# Editing a minibinder against a Pannonibacter DUF4258 protein

The target is a DUF4258 domain-containing protein from an unclassified Pannonibacter. The site spans the end of a helix, neighbouring strands and an arginine-rich tail, and the binder is a 93-residue minibinder.

Target sequence: MRPLPTVVDVSDHAVLRWLERVHGIDVAAIRAMIGGDVAAGAAYGASAVRLGQVRYHLTRRAEQIGAPGVVVVATVTVQVRDRRRPS

Starting binder: QYDFDEEDVEWIYPIGDNVYLAAEVDEDEEEDRIVVRFYLEEYNPNTGSYYDRYDPEVIGAFTFDPDDDDEEDEESLRRLINEAIEAAEALLQ

Co-folded model of the target and the binder:
């Protein structure tokens, strides 16, 4: 007679759509901006590109014979201020 | 004196022409760990971006358990920074 609590798992896609549709964030513009930020570094062969405090981490799709190489921005890290020390 | 925002634990040190050693501190809340990663980067003034030249494991990436006694964390970080600088200088010649 003990009901288990319902676990809610929110997908990344749902968060992205919520930011786009509910919060009004222009996701297409952000995608283009990130692509622009990394394009030269991707052509350079970098595995990470840092612009200011934003670091884009790149991976390359394996062996694309006869096609331009595909570089994926796999994740983004941002070093934010330590919020445990408010001033 | 560190040239970037002091409130970020990010740190950068010039190694050579347009080449820098950068450090990032990341908090892995899922595992309750702190990771310090060092990147050897080349600055491109045309894009304003830094491109890594080596995987951070070549320079160093270190994990601290925040549950451990942290009275030595500042001394340990300083030692790690000096080791990373020496490694970066060796990689450049």
């Amino acid at each position: 007679m003990r009901p288990l609590p319902t676990v809610v798992d929110v997908s990344d896609h749902a968060v992205l759509r919520w930011l786009e549709r509910v919060h009004g964030i222009d996701v297409a513009a952000i995608r283009a901006m990130i692509g622009g930020d990394v394009a030269a570094g991707a052509a350079y062969g970098a595995s990470a590109v840092r612009l200011g405090q934003v670091r884009y981490h790149l991976t390359r799709r394996a062996e694309q014979i006869g096609a331009p190489g595909v570089v994926v921005v796999a994740t983004v890290t941002v070093q934010v201020r330590d919020r445990r020390r408010p001033s | 004196q560190y040239d970037f925002d002091e409130e970020d634990v990010e740190w950068i040190y010039p190694i050579g022409d347009n080449v820098y050693l950068a450090a990032e501190v990341d908090e892995d809340e899922e595992e309750d760990r702190i990771v310090v990663r060092f990147y050897l980067e080349e600055y491109n003034p045309n894009t304003g971006s830094y491109y890594d030249r080596y995987d951070p494991e070549v320079i160093g990436a270190f994990t601290f358990d925040p549950d451990d006694d942290d009275e030595e964390d500042e001394e340990s970080l300083r030692r790690l920074i000096n080791e990373a600088i020496e490694a970066a200088e060796a990689l450049l010649q």

All structures and binding outcomes here are computed, and none is measured.

At the start, the binder's fourth strand pairs with the target backbone, Tyr50 with target Arg50 and Asp52 with target Ala48. Between them, Tyr51 lies against target Ala40, Gly41, Tyr44, Ala46 and Val49. Binder Glu41 forms salt bridges with target Arg50 and Arg55, and binder Glu24 also pairs with the latter.

Each variant is made from the parent, meaning the best design so far. Residues belong to the binder unless marked as the target's.

## Aspartate 8 to isoleucine, isoleucine 12 to aspartate, glutamate 27 to glutamine, tyrosine 50 to methionine

Predicted binding after these edits is worse than the parent's. Only Tyr50 has a substantial contact beforehand, lying along target Arg50. Losing its ring may matter, but the variant cannot be placed reliably, so the cause stays open.

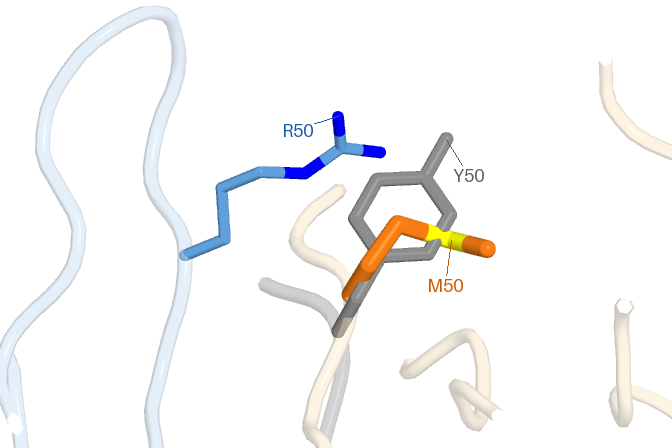
Tyrosine 50 to methionine beside target Arg50, with the old side chain gray, the new one orange and the target blue. In every panel, a dashed line is a polar contact in that particular model; the text counts only contacts that most of the models share.

## Aspartate 8 to leucine, glutamate 10 to leucine, glutamate 24 to aspartate, aspartate 52 to lysine

The binder is expected to hold the target more loosely than the parent does. No dependable pose emerges. Shortening Glu24 could strain its salt bridge with target Arg55, while Lys52 brings positive charge toward an already basic surface.

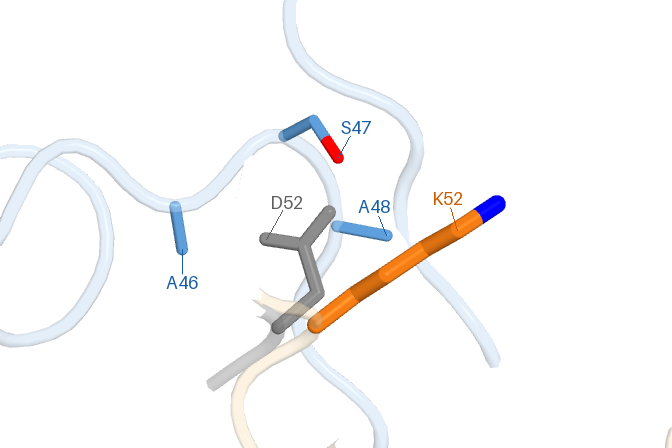
Aspartate 52 to lysine beside target Ala46, Ser47 and Ala48.

## Aspartate 5 to glutamate, glutamate 7 to leucine, arginine 53 to asparagine, aspartate 55 to tryptophan

Per the model, these edits probably lower affinity. All four are loop positions that only graze the target in the parent, and the variant's placement is uncertain, so contacts don't explain the loss.

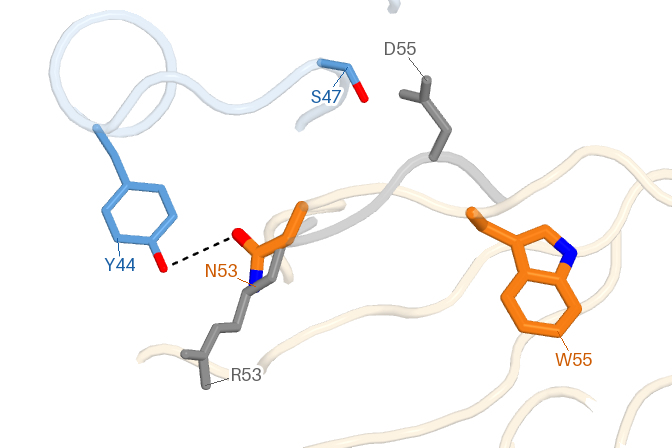
Arginine 53 to asparagine and aspartate 55 to tryptophan near target Tyr44 and Ser47.

## Alanine 22 to lysine, asparagine 44 to histidine

For this variant, predicted binding improves greatly. On strand 2, Lys22 reaches much farther than alanine, resting against target Arg50 and hydrogen bonding to target Gln79. On strand 3, His44 meets target Tyr44, where asparagine has no lasting contact.

The binder also shifts, pairing the Val25 backbone with target Val80 and giving Asp52 a salt bridge to target Arg55. Either edit could drive the gain, and both carry forward in the new parent.

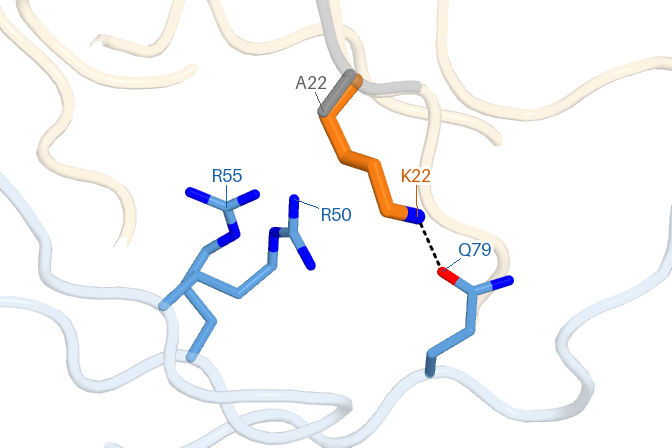
Alanine 22 to lysine among target Arg50, Arg55 and Gln79.

## Glutamate 10 to tryptophan, lysine 22 to alanine, glycine 48 to phenylalanine, tyrosine 54 to tryptophan

The computed effect on binding is unfavorable. Trp10 finds target Gln79 and Arg81, but the other new rings contribute little contact. Ala22 gives up the lysine's interactions, and the recently gained Val25 pairing and Asp52 salt bridge disappear, which plausibly outweighs the addition.

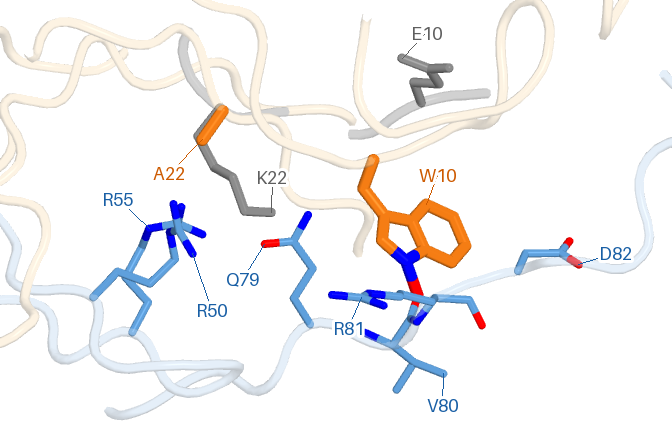
Glutamate 10 to tryptophan and lysine 22 to alanine near target Arg50, Gln79 and Arg81, with the parent overlaid on the new pose.

## Isoleucine 12 to tryptophan, lysine 22 to glutamine, aspartate 52 to tyrosine

This variant is predicted to be affinity-reducing. Tyr52 spreads across the target strands, Trp12 reaches the tail, and Gln22 still bonds to target Gln79. However, the binder moves, residues 41 and 52 lose their salt bridges to target Arg55, and Val25 unpairs from target Val80. The added bulk apparently fails to compensate.

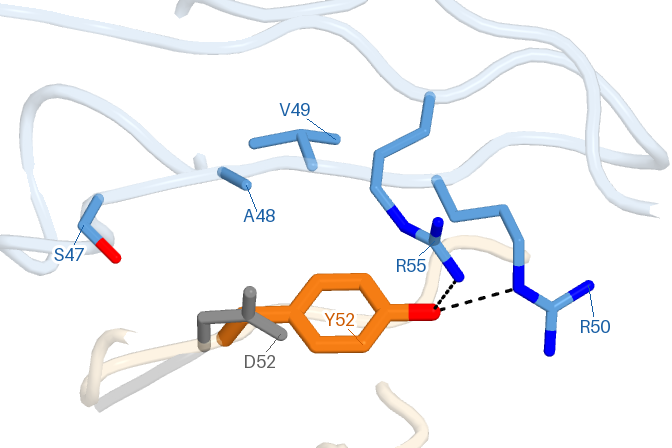
Aspartate 52 to tyrosine with target Ala48, Val49, Arg50 and Arg55.

## Glutamate 10 to alanine, valine 25 to isoleucine, aspartate 26 to tyrosine, glutamate 41 to aspartate

Modelled binding is far worse than the parent's. Without a trustworthy pose, any explanation is tentative. Aspartate is one carbon shorter than Glu41 and may not span target Arg50 and Arg55, while the strand 2 edits could disturb pairing with target Val80.

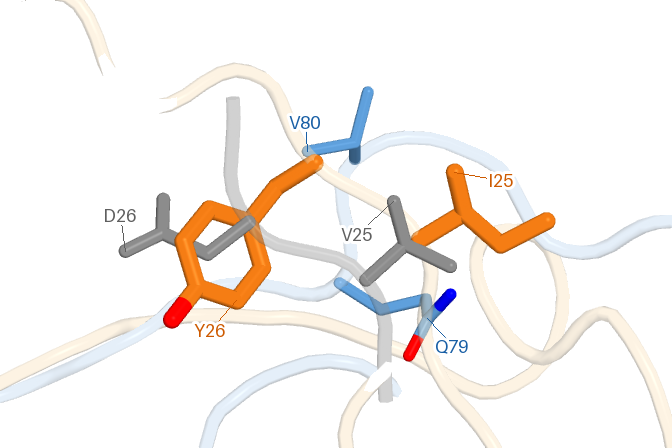
Valine 25 to isoleucine and aspartate 26 to tyrosine near target Gln79 and Val80, with the variant overlaid on the parent's pose.

## Lysine 22 to serine, aspartate 52 to serine, arginine 53 to leucine, phenylalanine 64 to tyrosine

After these edits, the binder is predicted to grip more tightly than the parent. Ser52 gives up the salt bridge but pairs its backbone with target Ser47 as well as Ala48. In the following loop, Leu53 settles against target Tyr44 and Ala46, a patch that likely suits a nonpolar side chain better than arginine. Tyr64 hydrogen bonds to target Arg83.

In the shifted pose, Glu10 pairs with target Arg50, Glu24 bonds to target Thr77, and Glu57 to target Ser47. Ser22 loses the lysine's contacts, so those seem dispensable here. All four edits carry forward.

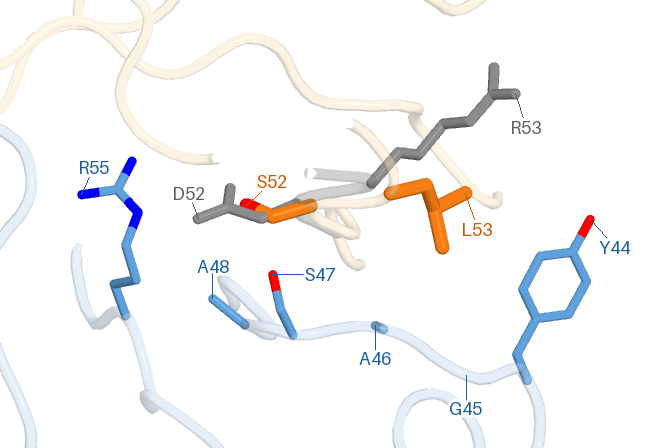
Aspartate 52 to serine and arginine 53 to leucine along target Tyr44, Ala46, Ser47 and Ala48.

## Histidine 44 to tyrosine, glutamate 57 to threonine

The model suggests that this pair lowers affinity. The new tyrosine still meets target Tyr44, but the shorter Thr57 loses the hydrogen bond to target Ser47. The binder also shifts and Glu41 no longer lies against target Arg50, so the cost may extend beyond the edited positions.

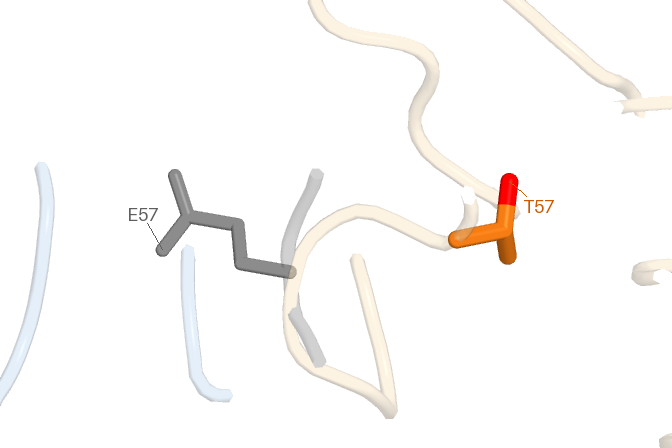
Glutamate 57 to threonine, with the parent overlaid on the new pose and no target residue near enough to draw.

## Tyrosine 2 to threonine, glutamate 6 to glutamine, tyrosine 39 to isoleucine, tyrosine 64 to valine

Here, predicted binding deteriorates. On strand 3, Tyr39 covers target Arg55 and His57, whereas isoleucine reaches only the arginine. Val64 has no hydroxyl to bond with target Arg83. Both smaller side chains probably leave useful surface unengaged.

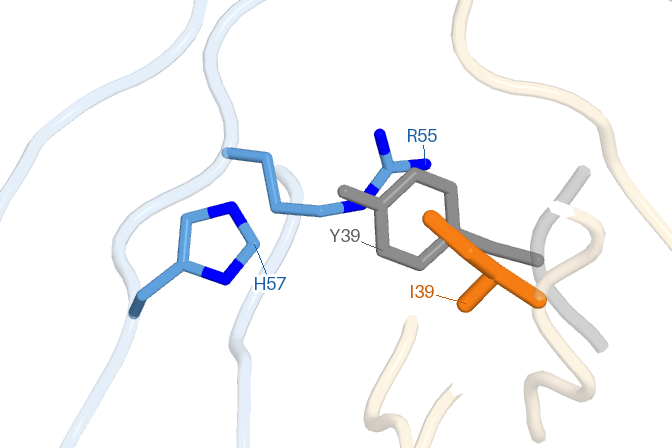
Tyrosine 39 to isoleucine beside target Arg55 and His57.

## Tyrosine 50 to aspartate, tyrosine 51 to methionine

The predicted effect of this pair is unfavorable. Asp50 keeps its backbone pairing and adds a salt bridge with target Arg50. Met51 occupies much of the tyrosine's patch but misses target Val49. An extra charge pair apparently cannot make up for removing these rings.

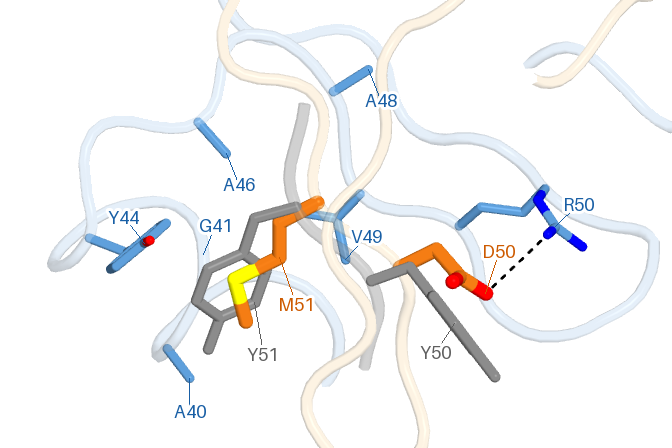
Tyrosine 50 to aspartate and tyrosine 51 to methionine with target Tyr44, Ala46, Val49 and Arg50.

## Aspartate 5 to tryptophan, isoleucine 12 to tyrosine, glutamate 24 to tyrosine, tyrosine 64 to tryptophan

The model classes this variant as affinity-reducing. Tyr24 contacts target Arg50, Arg55 and Gln79 but sacrifices the glutamate's salt bridge and its bond to target Thr77. Trp64 trades a hydrogen bond for contact with target Arg84, and the other rings find no steady partner. The pose moves, perhaps to accommodate the bulk.

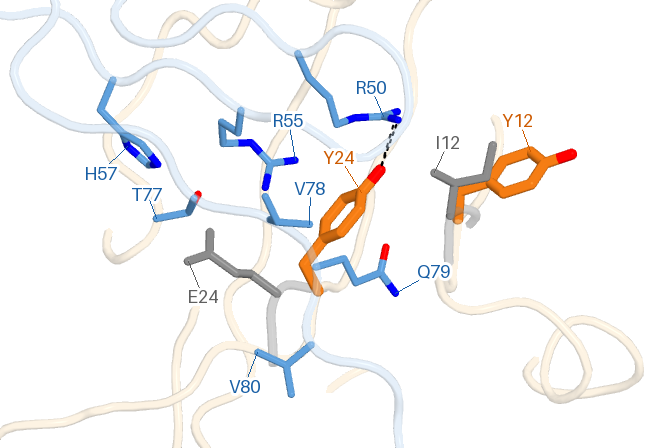
Glutamate 24 to tyrosine and isoleucine 12 to tyrosine with target Arg50, Arg55, Thr77 and Gln79.

## Aspartate 5 to arginine, glutamate 6 to tyrosine, isoleucine 12 to tyrosine, glutamate 27 to tyrosine

Predicted binding is on par with that of the parent, which stays in place. None of the new side chains engages the target steadily. Residue 27 leaves target Arg81 and Glu57 lets go of target Ser47, suggesting that neither contact is essential.

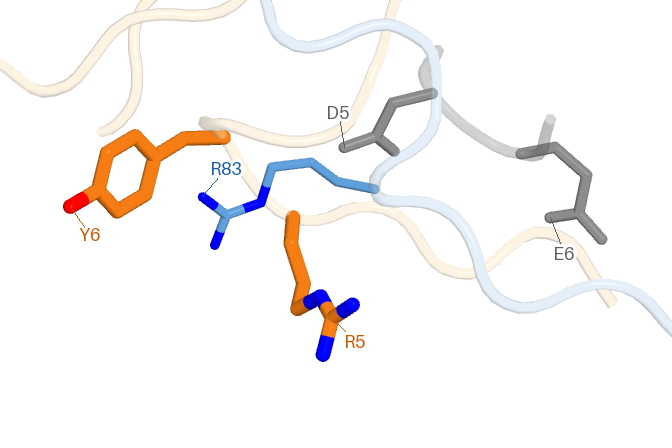
Aspartate 5 to arginine and glutamate 6 to tyrosine near target Arg83, with the parent overlaid on the new pose.

## Glutamate 27 to methionine, glutamate 41 to proline, glutamate 57 to glutamine

The binder is expected to hold on far more loosely than the parent. It has no reliable pose, but Pro41 is the natural suspect. Proline removes the charge facing target Arg50 and Arg55, and it lacks the backbone NH that strands use for pairing.

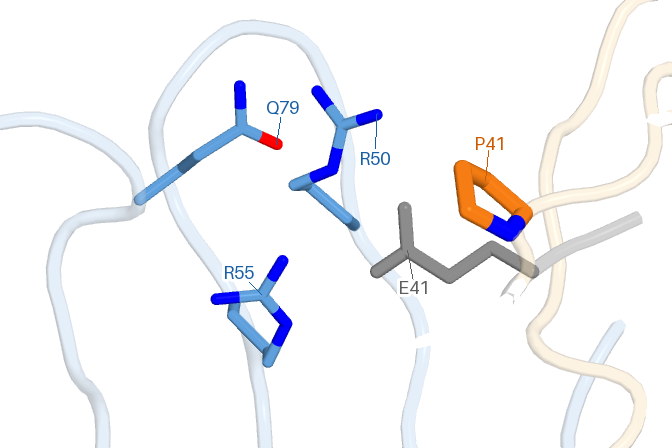
Glutamate 41 to proline near target Arg50, Arg55 and Gln79, with the variant overlaid on the parent's pose.

## Glutamate 6 to tyrosine, glutamate 41 to aspartate, tyrosine 51 to asparagine, serine 52 to leucine

Per the model, these edits probably cut affinity sharply. Asp41 reaches target Arg55 but no longer target Arg50. Asn51 loses target Gly41 and Val49, and Leu52 loses backbone pairing with target Ser47. Several central interactions erode together, so no single edit can be blamed.

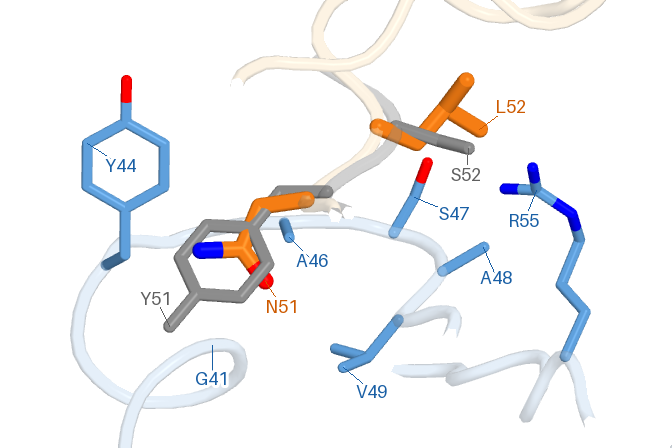
Tyrosine 51 to asparagine and serine 52 to leucine with target Gly41, Tyr44, Ser47 and Val49.

## Phenylalanine 4 to methionine, glutamate 6 to aspartate, tyrosine 51 to histidine

For this variant, computed binding deteriorates greatly. His51 keeps the tyrosine's neighbours, though its smaller, more polar ring may suit them less well. Leu53 slips off target Ala46, and Glu41 sits less snugly against target Arg50. These changes only partly explain so large a drop, and the loop edits may contribute.

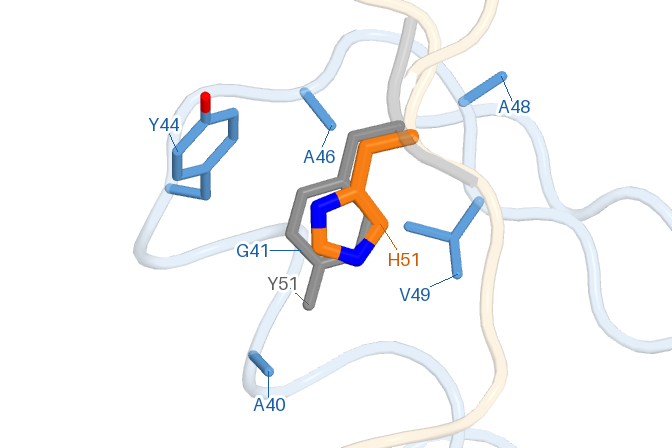
Tyrosine 51 to histidine among target Gly41, Tyr44, Ala46 and Val49.

## Aspartate 8 to glutamate, glutamate 24 to arginine, glycine 48 to serine, serine 52 to aspartate

The modelled effect is strongly unfavorable. Arg24 puts positive charge beside target Arg50 and Arg55, likely turning attraction into repulsion. The binder shifts and Leu53 leaves its patch. Asp52 regains a salt bridge to target Arg55 without rescuing the variant.

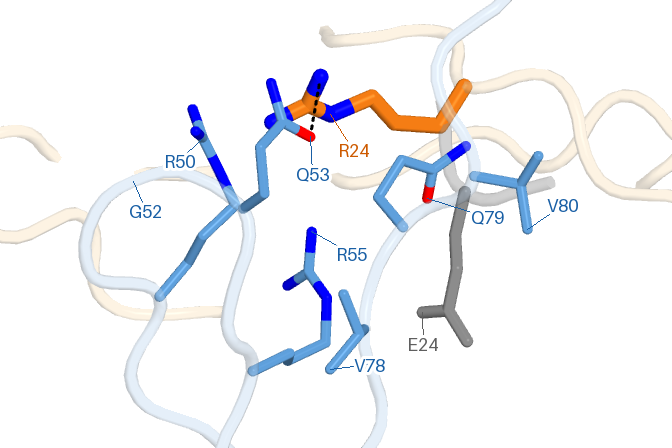
Glutamate 24 to arginine beside target Arg50, Arg55 and Gln79.

## Glutamate 7 to aspartate, serine 22 to alanine, alanine 23 to aspartate, tyrosine 51 to threonine

This set is predicted to be affinity-reducing. Of the tyrosine's partners, the small Thr51 keeps only target Ala46, and Glu10 loses its salt bridge to target Arg50. Asp23 adds links to target Gln79 and Arg83, which may soften the loss.

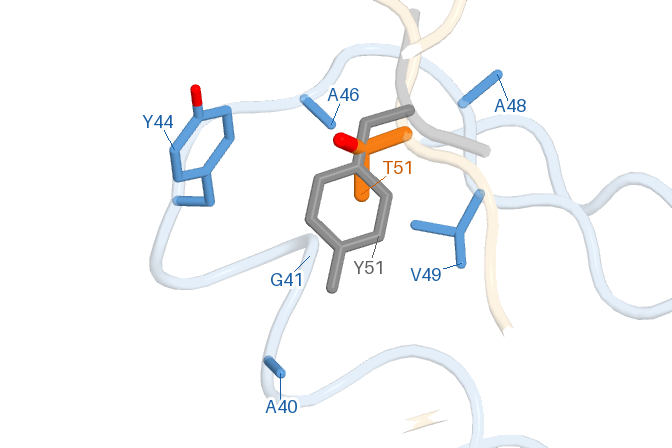
Tyrosine 51 to threonine among target Gly41, Tyr44, Ala46 and Val49.

## Valine 9 to serine, glutamate 24 to glutamine, valine 25 to arginine

Predicted binding is better than the parent's. Gln24 replaces the salt bridge to target Arg55 with a hydrogen bond and leans on target Gln79, so negative charge seems optional here. Arg25 lies along target Gln79 and bonds to the backbone of target Val80 through both its own backbone and its side chain.

Ser9 only brushes the target, but the pose adjusts, bringing Glu7 to target Arg81 and Tyr64 to target Asp82. A closer fit along the tail may explain the gain. All three edits are kept.

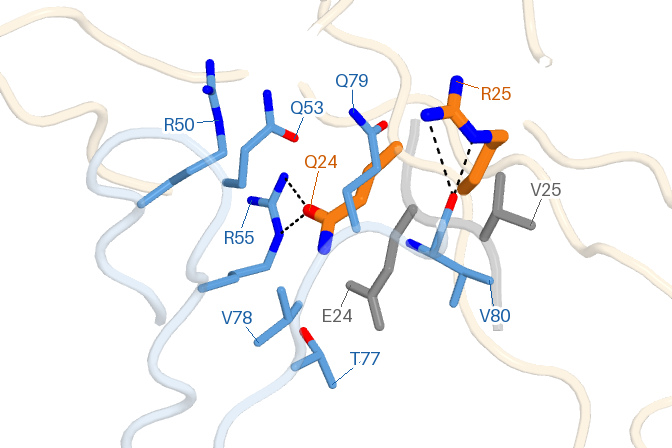
Glutamate 24 to glutamine and valine 25 to arginine with target Arg55, Gln79 and Val80.

## The resulting design

That last variant is the best overall, with a confidently modelled interface and predicted binding far better than at the start. It carries Ser9, Ser22, Gln24, Arg25, His44, Ser52, Leu53 and Tyr64.

Final binder: QYDFDEEDSEWIYPIGDNVYLSAQRDEDEEEDRIVVRFYLEEYHPNTGSYYSLYDPEVIGAFTYDPDDDDEEDEESLRRLINEAIEAAEALLQ

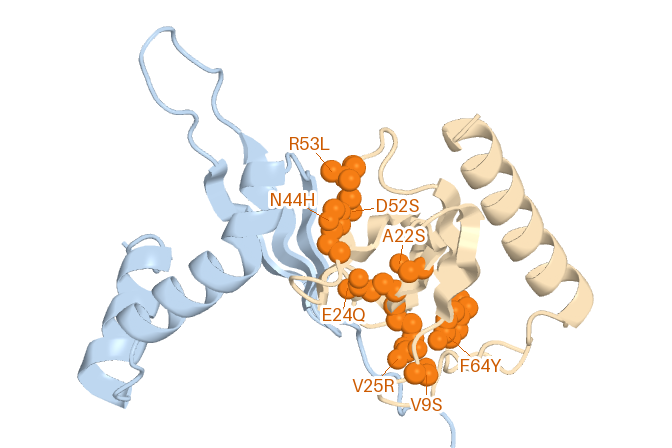
The final complex, with the target pale blue, the binder pale orange and side chains that differ from the start as orange spheres.

## What this target wants from a binder

Because the edits come in groups, preferences at single positions are inferences. The predictions favor a strand at binder positions 50 to 52 that pairs with target Ser47, Ala48 and Arg50, with tyrosines at 50 and 51 and a small serine at 52. Around target Tyr44, they favor a nonpolar Leu53 and the ring of His44.

Facing target Arg50 and Arg55, they favor the full reach of Glu41, supported by Tyr39 and a hydrogen-bonding glutamine or glutamate at 24. Along the target's tail, they favor backbone pairing at 25, where arginine fits, and a hydrogen-bonding tyrosine at 64.

The changes to avoid are replacing Tyr51, putting aspartate or proline at 41, and placing positive charge or bulky side chains at 24 or 52. Extra aromatic rings in the outer loops bring no predicted gain in the combinations tried.